# A minibinder for the ribosomal protein bS6

The target is the small ribosomal subunit protein bS6 from Chloroflexota, possibly a single domain of it.

Target sequence: MRDYELMLILHPDVDSERMTVVLDRIRRVISNSGGDIIEEENWGKKRLAFKIANQTDANYHIVSISMDPSLSAELENSLNLLDDVIRHMLVRQEEVAV

Starting binder, the first template: QVDFEKYLSFFVKDENGKPSGDEKALKIIAKKISKLSEQDAFDVLNYWMEKGVDEERIKLAKKYIRDLYRRNNGKQ

In silico complex, binder last:
Amino acid sequence: MRDYELMLILHPDVDSERMTVVLDRIRRVISNSGGDIIEEENWGKKRLAFKIANQTDANYHIVSISMDPSLSAELENSLNLLDDVIRHMLVRQEEVAV
Amino acid sequence: QVDFEKYLSFFVKDENGKPSGDEKALKIIAKKISKLSEQDAFDVLNYWMEKGVDEERIKLAKKYIRDLYRRNNGKQ
Repeated sequence: MRDYELMLILHPDVDSERMTVVLDRIRRVISNSGGDIIEEENWGKKRLAFKIANQTDANYHIVSISMDPSLSAELENSLNLLDDVIRHMLVRQEEVAV
Repeated sequence: QVDFEKYLSFFVKDENGKPSGDEKALKIIAKKISKLSEQDAFDVLNYWMEKGVDEERIKLAKKYIRDLYRRNNGKQ
């Protein structure tokens, strides 16, 4: 089990219901090995400096997750299939050893 | 192969319309970049300069990336 930060860049029209669908998909993938969403931070709609999927705006949502590293490819593949997720960045966090 | 376009997608327009990034976003992106080879990281940063990303944001990202490479090389 490792900690990850997942930056989601979502279609500008995503509302709370569509956000819940995205988050539920994430939970389904990572829960297979006991993973879960630890924290969420909604950064809101932002004006893109460079268009993504022909959009000039996007909703930014940051999700902290705990998951088995073996699931990272499946998680990213699942996110690539969601039309509301126009980009994502999954980053493994490193912790100082105790 | 590095997807340079993906690393641009986290910049937003500032109040003056310039491509810039929130400090939190830069920290996340720097962590991702620090997992690349140093040559690939250099290429990403050069791509940002070619696209007109704000120089102060690039300098801040370089600082974060260098600090992370020091940690990744152990506690030296």

Both the structures and the effects described here are computed; no experiment has yet tested any of them.

## Helix 1, strand 2 and the start of helix 2

The first mutant carries S9D + P19I + K75R, in helix 1, strand 2 and helix 4 of the binder. The predicted effect is positive, and all three substitutions enter the template. S9 rests against the target's I52 and R87; D9 keeps I52 and forms a salt bridge with R87, a pairing of opposite charges that probably helps. I19 covers the target's A49 and F50 just as P19 did, and residue 75 has almost no contact either way. Elsewhere, the backbone of F10 gains an H-bond to the target's Y60, while K35 loses its salt bridge with the target's E94. The three substitutions are not separated.

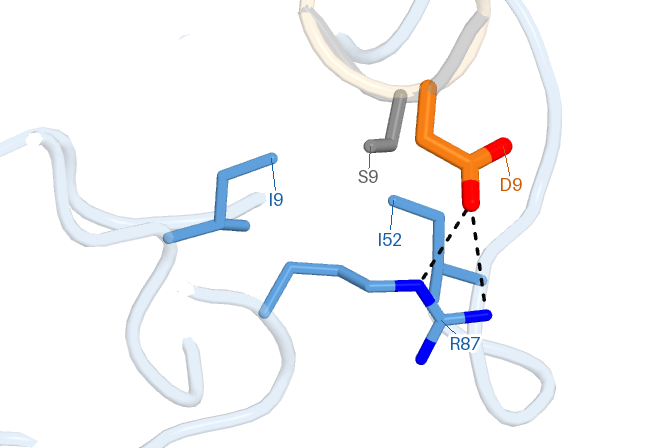
Close-up of S9D near the target's I9, I52 and R87, with the old side chain in gray, the new one in orange and the target's residues in blue. Here and below, any dashes link polar atoms that lie close in one sampled model; only those that persist from model to model count as bonds in the text.

Next comes A25P + K31R, both in helix 2. Again the predicted effect is positive, and both are carried forward. A25 touches the target's W43; P25 touches W43 and I62, perhaps because it offers a larger nonpolar surface. R31 preserves the salt bridge that K31 makes with the target's E5 and the contact with V91, but trades an H-bond to Q93 for simple packing. The neighbouring D22 now reaches the target's W43 and pairs with K46. Which substitution matters more is unknown.

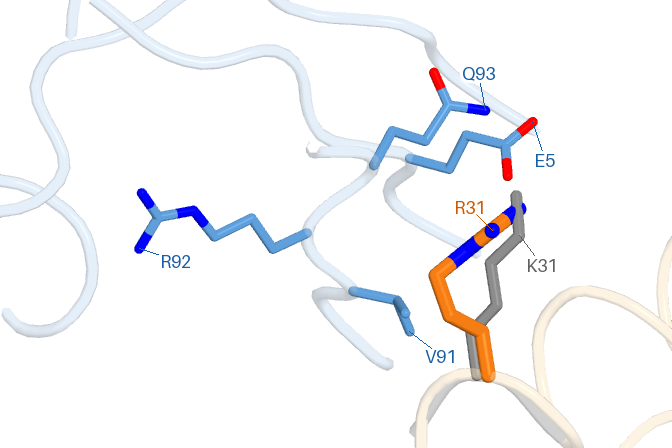
Close-up of K31R with the target's E5, V91, R92 and Q93.

## The loop before helix 2 and the face of helix 2

D22S + I28F changes the loop before helix 2 and the helix itself. The predicted effect is strongly negative, and the template stands. In the template, D22 contacts the target's W43 and pairs with K46, while I28 nestles among the target's E5, M7, I62 and V91. The model cannot place this mutant reliably, so its new contacts cannot be read. Serine does give up the charge that answers K46, and phenylalanine may be too bulky for the site of I28, but the two are not tested apart.

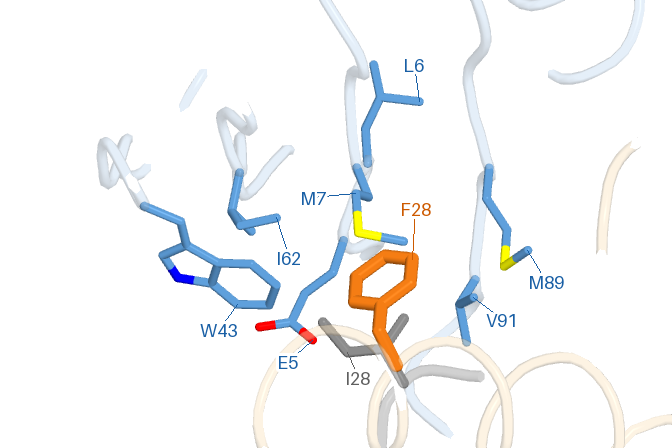
Close-up of I28F with the target's E5, L6, M7, W43, I62, M89 and V91.

D22E is then tried alone at that loop position. The predicted effect is neutral, and the substitution is not kept. E22 holds both contacts of D22, the packing against the target's W43 and the salt bridge with K46. Keeping the negative charge is probably why so little changes.

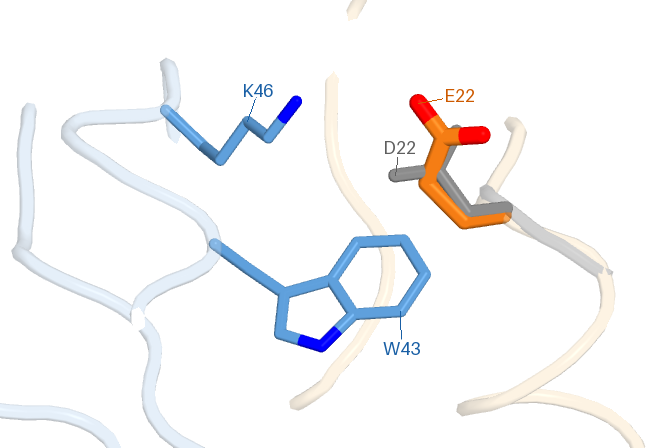
Close-up of D22E with the target's W43 and K46.

The mutant L8V + I19T + I28K touches helix 1, strand 2 and helix 2. Here the predicted effect is strongly negative, and nothing is carried over. L8 covers the target's F50, I19 covers A49 and F50, and I28 sits in its largely nonpolar site. All three lose a dependable placement in the model. Each substitution makes its position smaller or more polar, and a lysine in place of I28 seems especially ill suited to M7, I62 and V91, though no single change can be blamed.

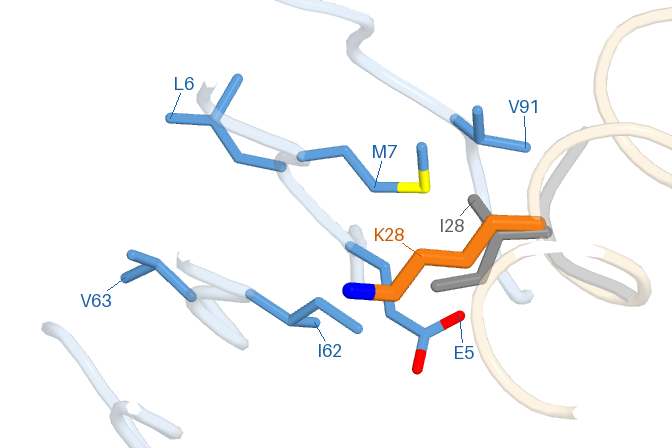
Close-up of I28K, laid onto the earlier design's pose, with the target's E5, L6, M7, I62, V63 and V91.

I29Y + K32V alters two more residues of helix 2. The mutant fares far worse than the template, a strongly negative predicted effect, and is dropped. I29 packs against the target's M7 and M89. K32 lies along M89 and V91, and its side chain forms an H-bond to the backbone of L90. Valine cannot make that side-chain H-bond, which may contribute, but the model gives no trustworthy pose and the role of Y29 stays open.

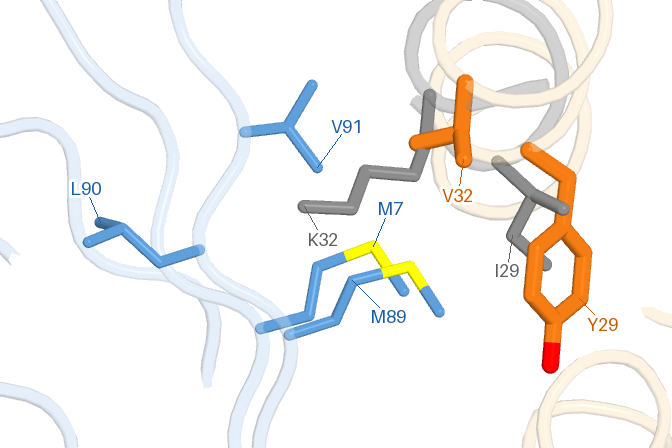
Close-up of I29Y and K32V with the target's M7, M89, L90 and V91.

## Strand 1 and helix 1

V12P + K13L falls in strand 1 of the binder. The predicted effect is strongly negative, so the template is unchanged. P12 still touches the target's K46 and Y60 but loses R47. L13 retains its backbone pairing with R47 and adds a contact with L48. Farther off, I19 lets go of the target's F50, while K24 gains a salt bridge with E5. Proline is generally a poor residue for a strand, so V12P is the likelier culprit, though the pair is not split.

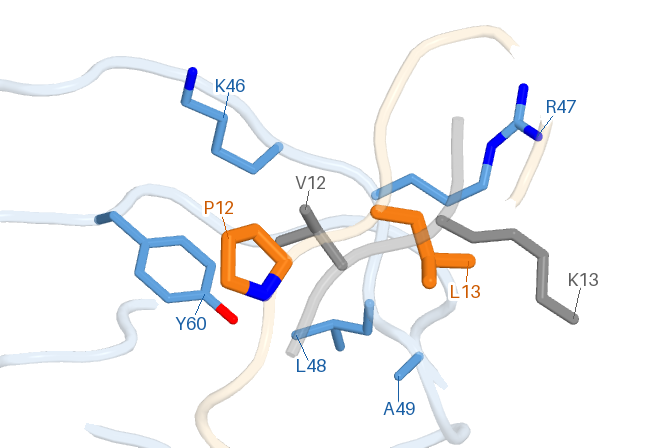
Close-up of V12P and K13L with the target's K46, R47, L48, A49 and Y60.

L8W + F10E + R31E spans helix 1 and helix 2. This mutant too has a strongly negative predicted effect and is set aside. L8 covers the target's F50; F10 lies among M7, I9, H88 and M89; R31 pairs with E5. None of the replacements is placed with confidence. E31 would set a negative charge against the target's E5, and E10 would bring one to a mostly nonpolar patch, so both are plausible causes.

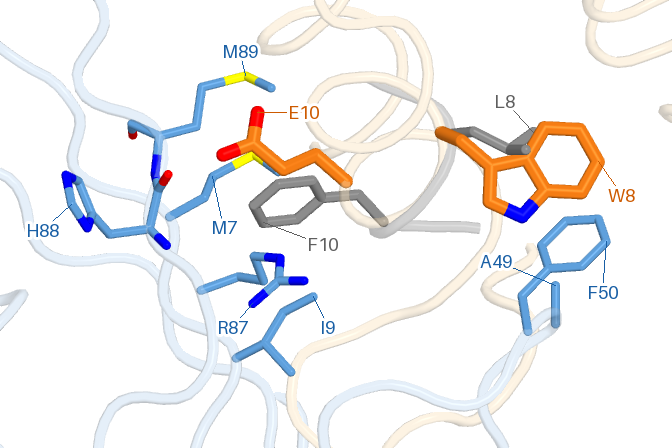
Close-up of L8W and F10E, laid onto the earlier design's pose, with the target's M7, I9, A49, F50, R87, H88 and M89.

D9S + P25S follows, in helix 1 and helix 2; D9S restores the starting residue. The predicted effect is negative, and D9 and P25 remain. S9 loses the salt bridge with the target's R87 and the contact with I52, touching F50 instead. S25 keeps W43 but not I62. The F10 backbone also loses its H-bond to the target's Y60. The missing charge pair is a reasonable explanation, with the smaller, more polar S25 a possible partner in the loss.

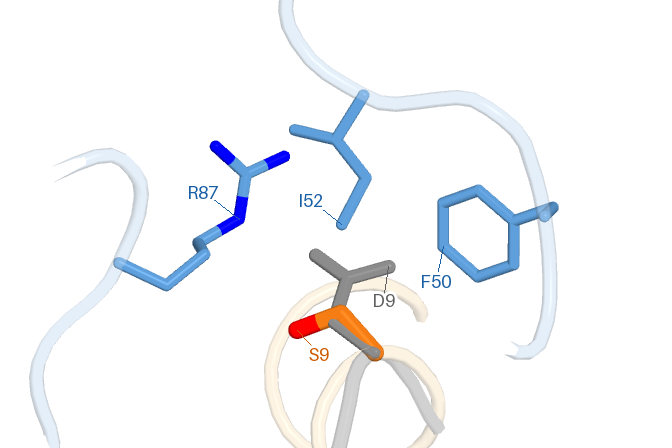
Close-up of D9S with the target's F50, I52 and R87.

## Strand 1, the loop before helix 2, and helix 2

K13L + G21I + D22E combines strand 1 with the loop before helix 2. The predicted effect is positive, and all three substitutions join the template. L13 keeps the backbone pairing with the target's R47 and the packing against R47 and A49. I21 just grazes Y60, where G21 makes no steady contact. E22 stays on W43 but this time loses the salt bridge with K46. Removing a positive charge beside the target's R47 may favor L13, yet the gain belongs to the set.

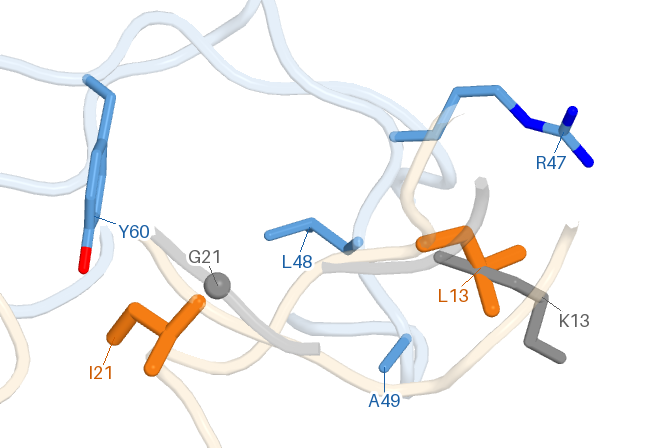
Close-up of K13L and G21I with the target's R47, L48, A49 and Y60.

E22L + R31Y goes back to the loop and helix 2. The predicted effect is strongly negative; E22 and R31 stay. L22 holds the target's W43 as E22 does. Y31 abandons the salt bridge with E5, keeps V91 and shifts toward E95 and V96, with an H-bond to E95. K24 loses its salt bridge with the target's E41 as well. Tyrosine has no positive charge to answer E5, which probably hurts, although L22 is changed at the same time.

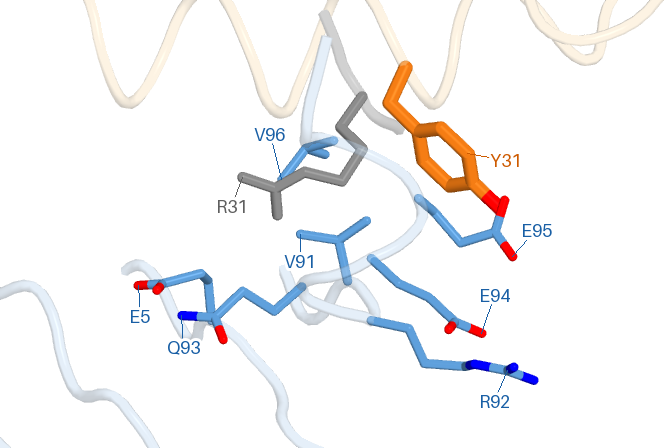
Close-up of R31Y with the target's E5, V91, R92, Q93, E94, E95 and V96.

L8M + K32R + L68I samples helices 1, 2 and 4. The predicted effect is neutral, and none is adopted. M8 covers the target's F50 as L8 does. R32 still packs against M89 and V91 but loses the side-chain H-bond to the backbone of L90. Residue 68 has little to do with the target in either form. Keeping a long, positively charged side chain at 32 may soften the loss.

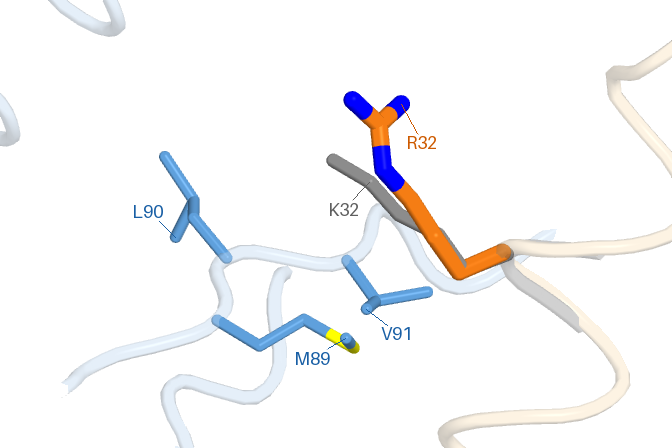
Close-up of K32R with the target's M89, L90 and V91.

Q1S + V12W pairs the binder's first residue with strand 1. The predicted effect is positive, and both substitutions are carried forward. V12 touches only the target's K46 in this template; W12 covers K46 and Y60. The larger aromatic surface is the likely source of the gain, since residue 1 has no steady contact before or after, but Q1S is not tested alone.

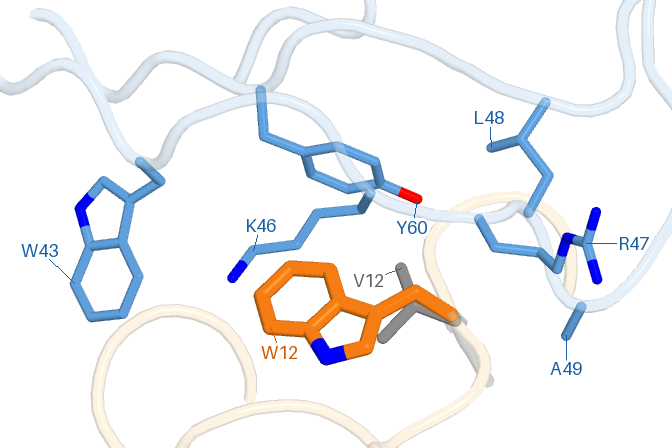
Close-up of V12W with the target's W43, K46, R47, L48, A49 and Y60.

## Strand 2 and its neighbours

L8Y + I19V + K24L changes helix 1, strand 2 and helix 2. Its predicted effect is strongly negative, and the template holds. Y8 covers the target's F50 and adds A49. The smaller V19 keeps A49 but loses F50. L24 remains on W43 and I62 yet cannot form the salt bridge that K24 makes with E41. That lost charge pair may count for much of the drop, but the mutant does not isolate it.

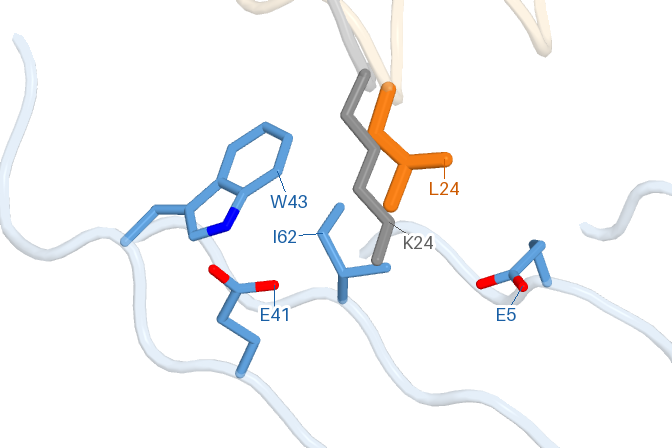
Close-up of K24L with the target's E5, E41, W43 and I62.

K6E + I19W reaches the outer part of helix 1 and strand 2 again. The predicted effect is strongly negative, and neither substitution is kept. K6 only grazes the target's M89, and E6 has no steady contact. W19 still packs on A49 and F50, but the backbone pairing between F11 and the target's A49 disappears. The bulk of W19 might disturb that pairing; the contacts alone do not settle it.

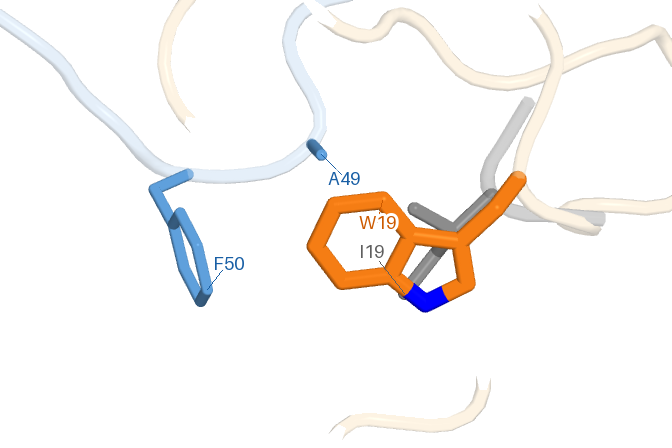
Close-up of I19W with the target's A49 and F50.

## Helices 1, 2 and 4

L8M + I29L + K35N works mainly on helix 2. The predicted effect is negative, and the template stays. M8 again keeps the target's F50. L29 holds M89 but loses M7, and N35 gives up the salt bridge that K35 makes with E94. The thinner contact at 29 and the lost charge pair are both candidates, and this mutant cannot choose between them.

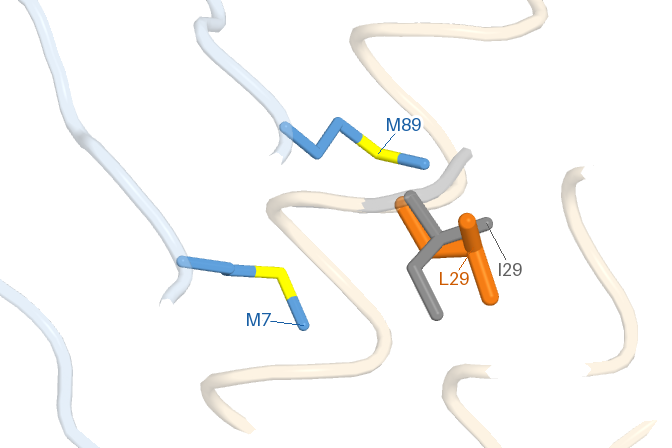
Close-up of I29L with the target's M7 and M89.

D9V + I29L + K35Q tests the same two helix 2 positions alongside helix 1. The predicted effect is strongly negative, and all three are discarded. V9 packs on the target's R87 and M89 but loses I52 and the salt bridge with R87. L29 again lets go of M7, and Q35 barely reaches R92. Uncharged valine cannot pair with R87, a probable part of the loss.

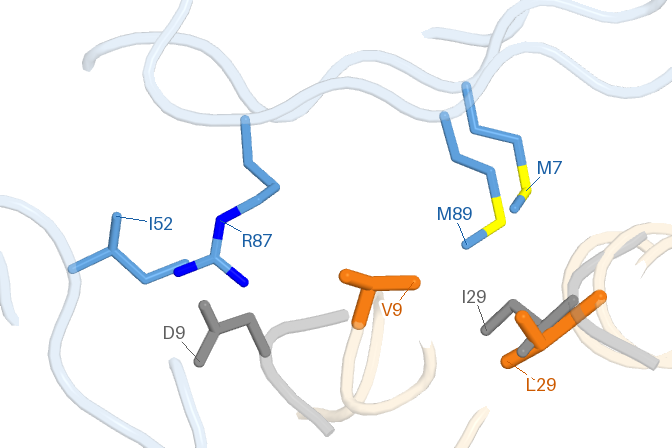
Close-up of D9V and I29L with the target's M7, I52, R87 and M89.

K35E now stands alone in helix 2. The predicted effect is positive, and E35 enters the template. The salt bridge between K35 and the target's E94 vanishes, E35 makes no steady contact, and Y7 loses M89. The contacts do not explain the gain.

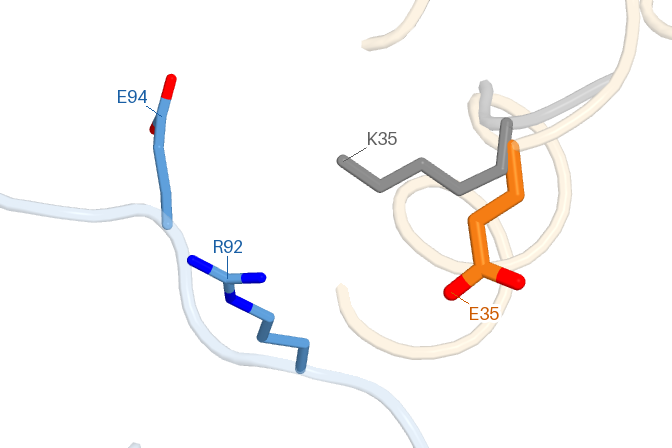
Close-up of K35E with the target's R92 and E94.

I58V is a lone substitution in helix 4. The predicted effect is neutral, and I58 remains. Neither side chain has a steady contact with the target, which fits a small change between two similar nonpolar residues.

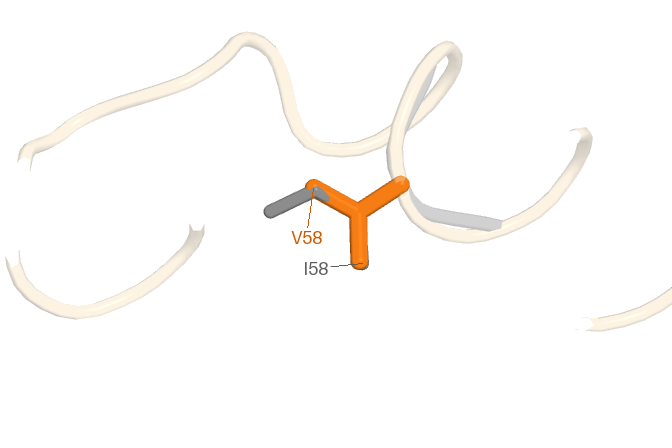
Close-up of I58V, with no target residue near enough to be drawn.

The best design overall is therefore the template that gained K35E. Its predicted improvement over the starting binder is large.

Final binder: SVDFEKYLDFFWLDENGKISIEEKPLKIIARKISELSEQDAFDVLNYWMEKGVDEERIKLAKKYIRDLYRRNNGRQ

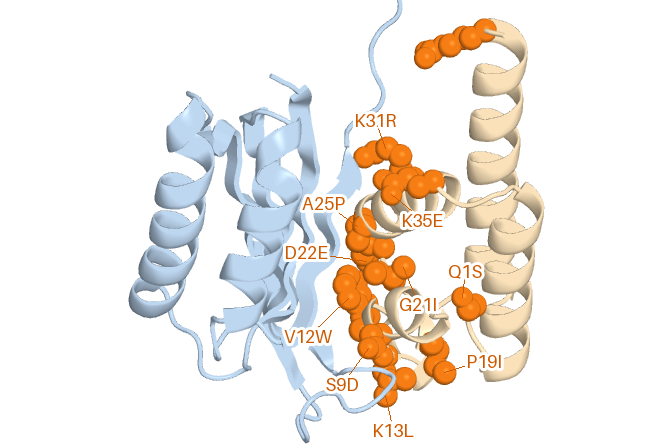
The whole final complex, with the target in pale blue, the binder in pale orange and the side chains that differ from the start as orange spheres.

## What bS6 wants from a binder

The predictions favor a nonpolar core flanked by well-placed charges. In helix 2, I28 and I29 fill the region around the target's M7, I62, M89 and V91. Every replacement tried there belongs to a losing mutant, so medium-sized isoleucine is the safe choice, though none is tested alone. F10 serves the neighbouring patch around M7, I9 and M89. At position 8, leucine covers F50; methionine seems tolerable, appearing in one neutral and one negative mutant. I19 suits A49 and F50, while threonine, valine and tryptophan there all occur in strongly negative combinations.

The charges should match the target's own. D9 answers R87, and both serine and valine in its place accompany losses. R31 answers E5, K24 answers E41, and K32 reaches the backbone of L90; a long, positively charged side chain looks sensible at each. The loop position 22 accepts aspartate or glutamate beside W43, whereas serine and leucine appear only in losing sets.

In strand 1, a broad aromatic residue at 12 is favored over K46 and Y60, and proline is best avoided. Leucine at 13 can work, since it belongs to one improved mutant as well as one poor one.

Position 35 is the caution. Glutamate is predicted to help even though it gives up a salt bridge with E94, so counting contacts alone does not reliably rank designs.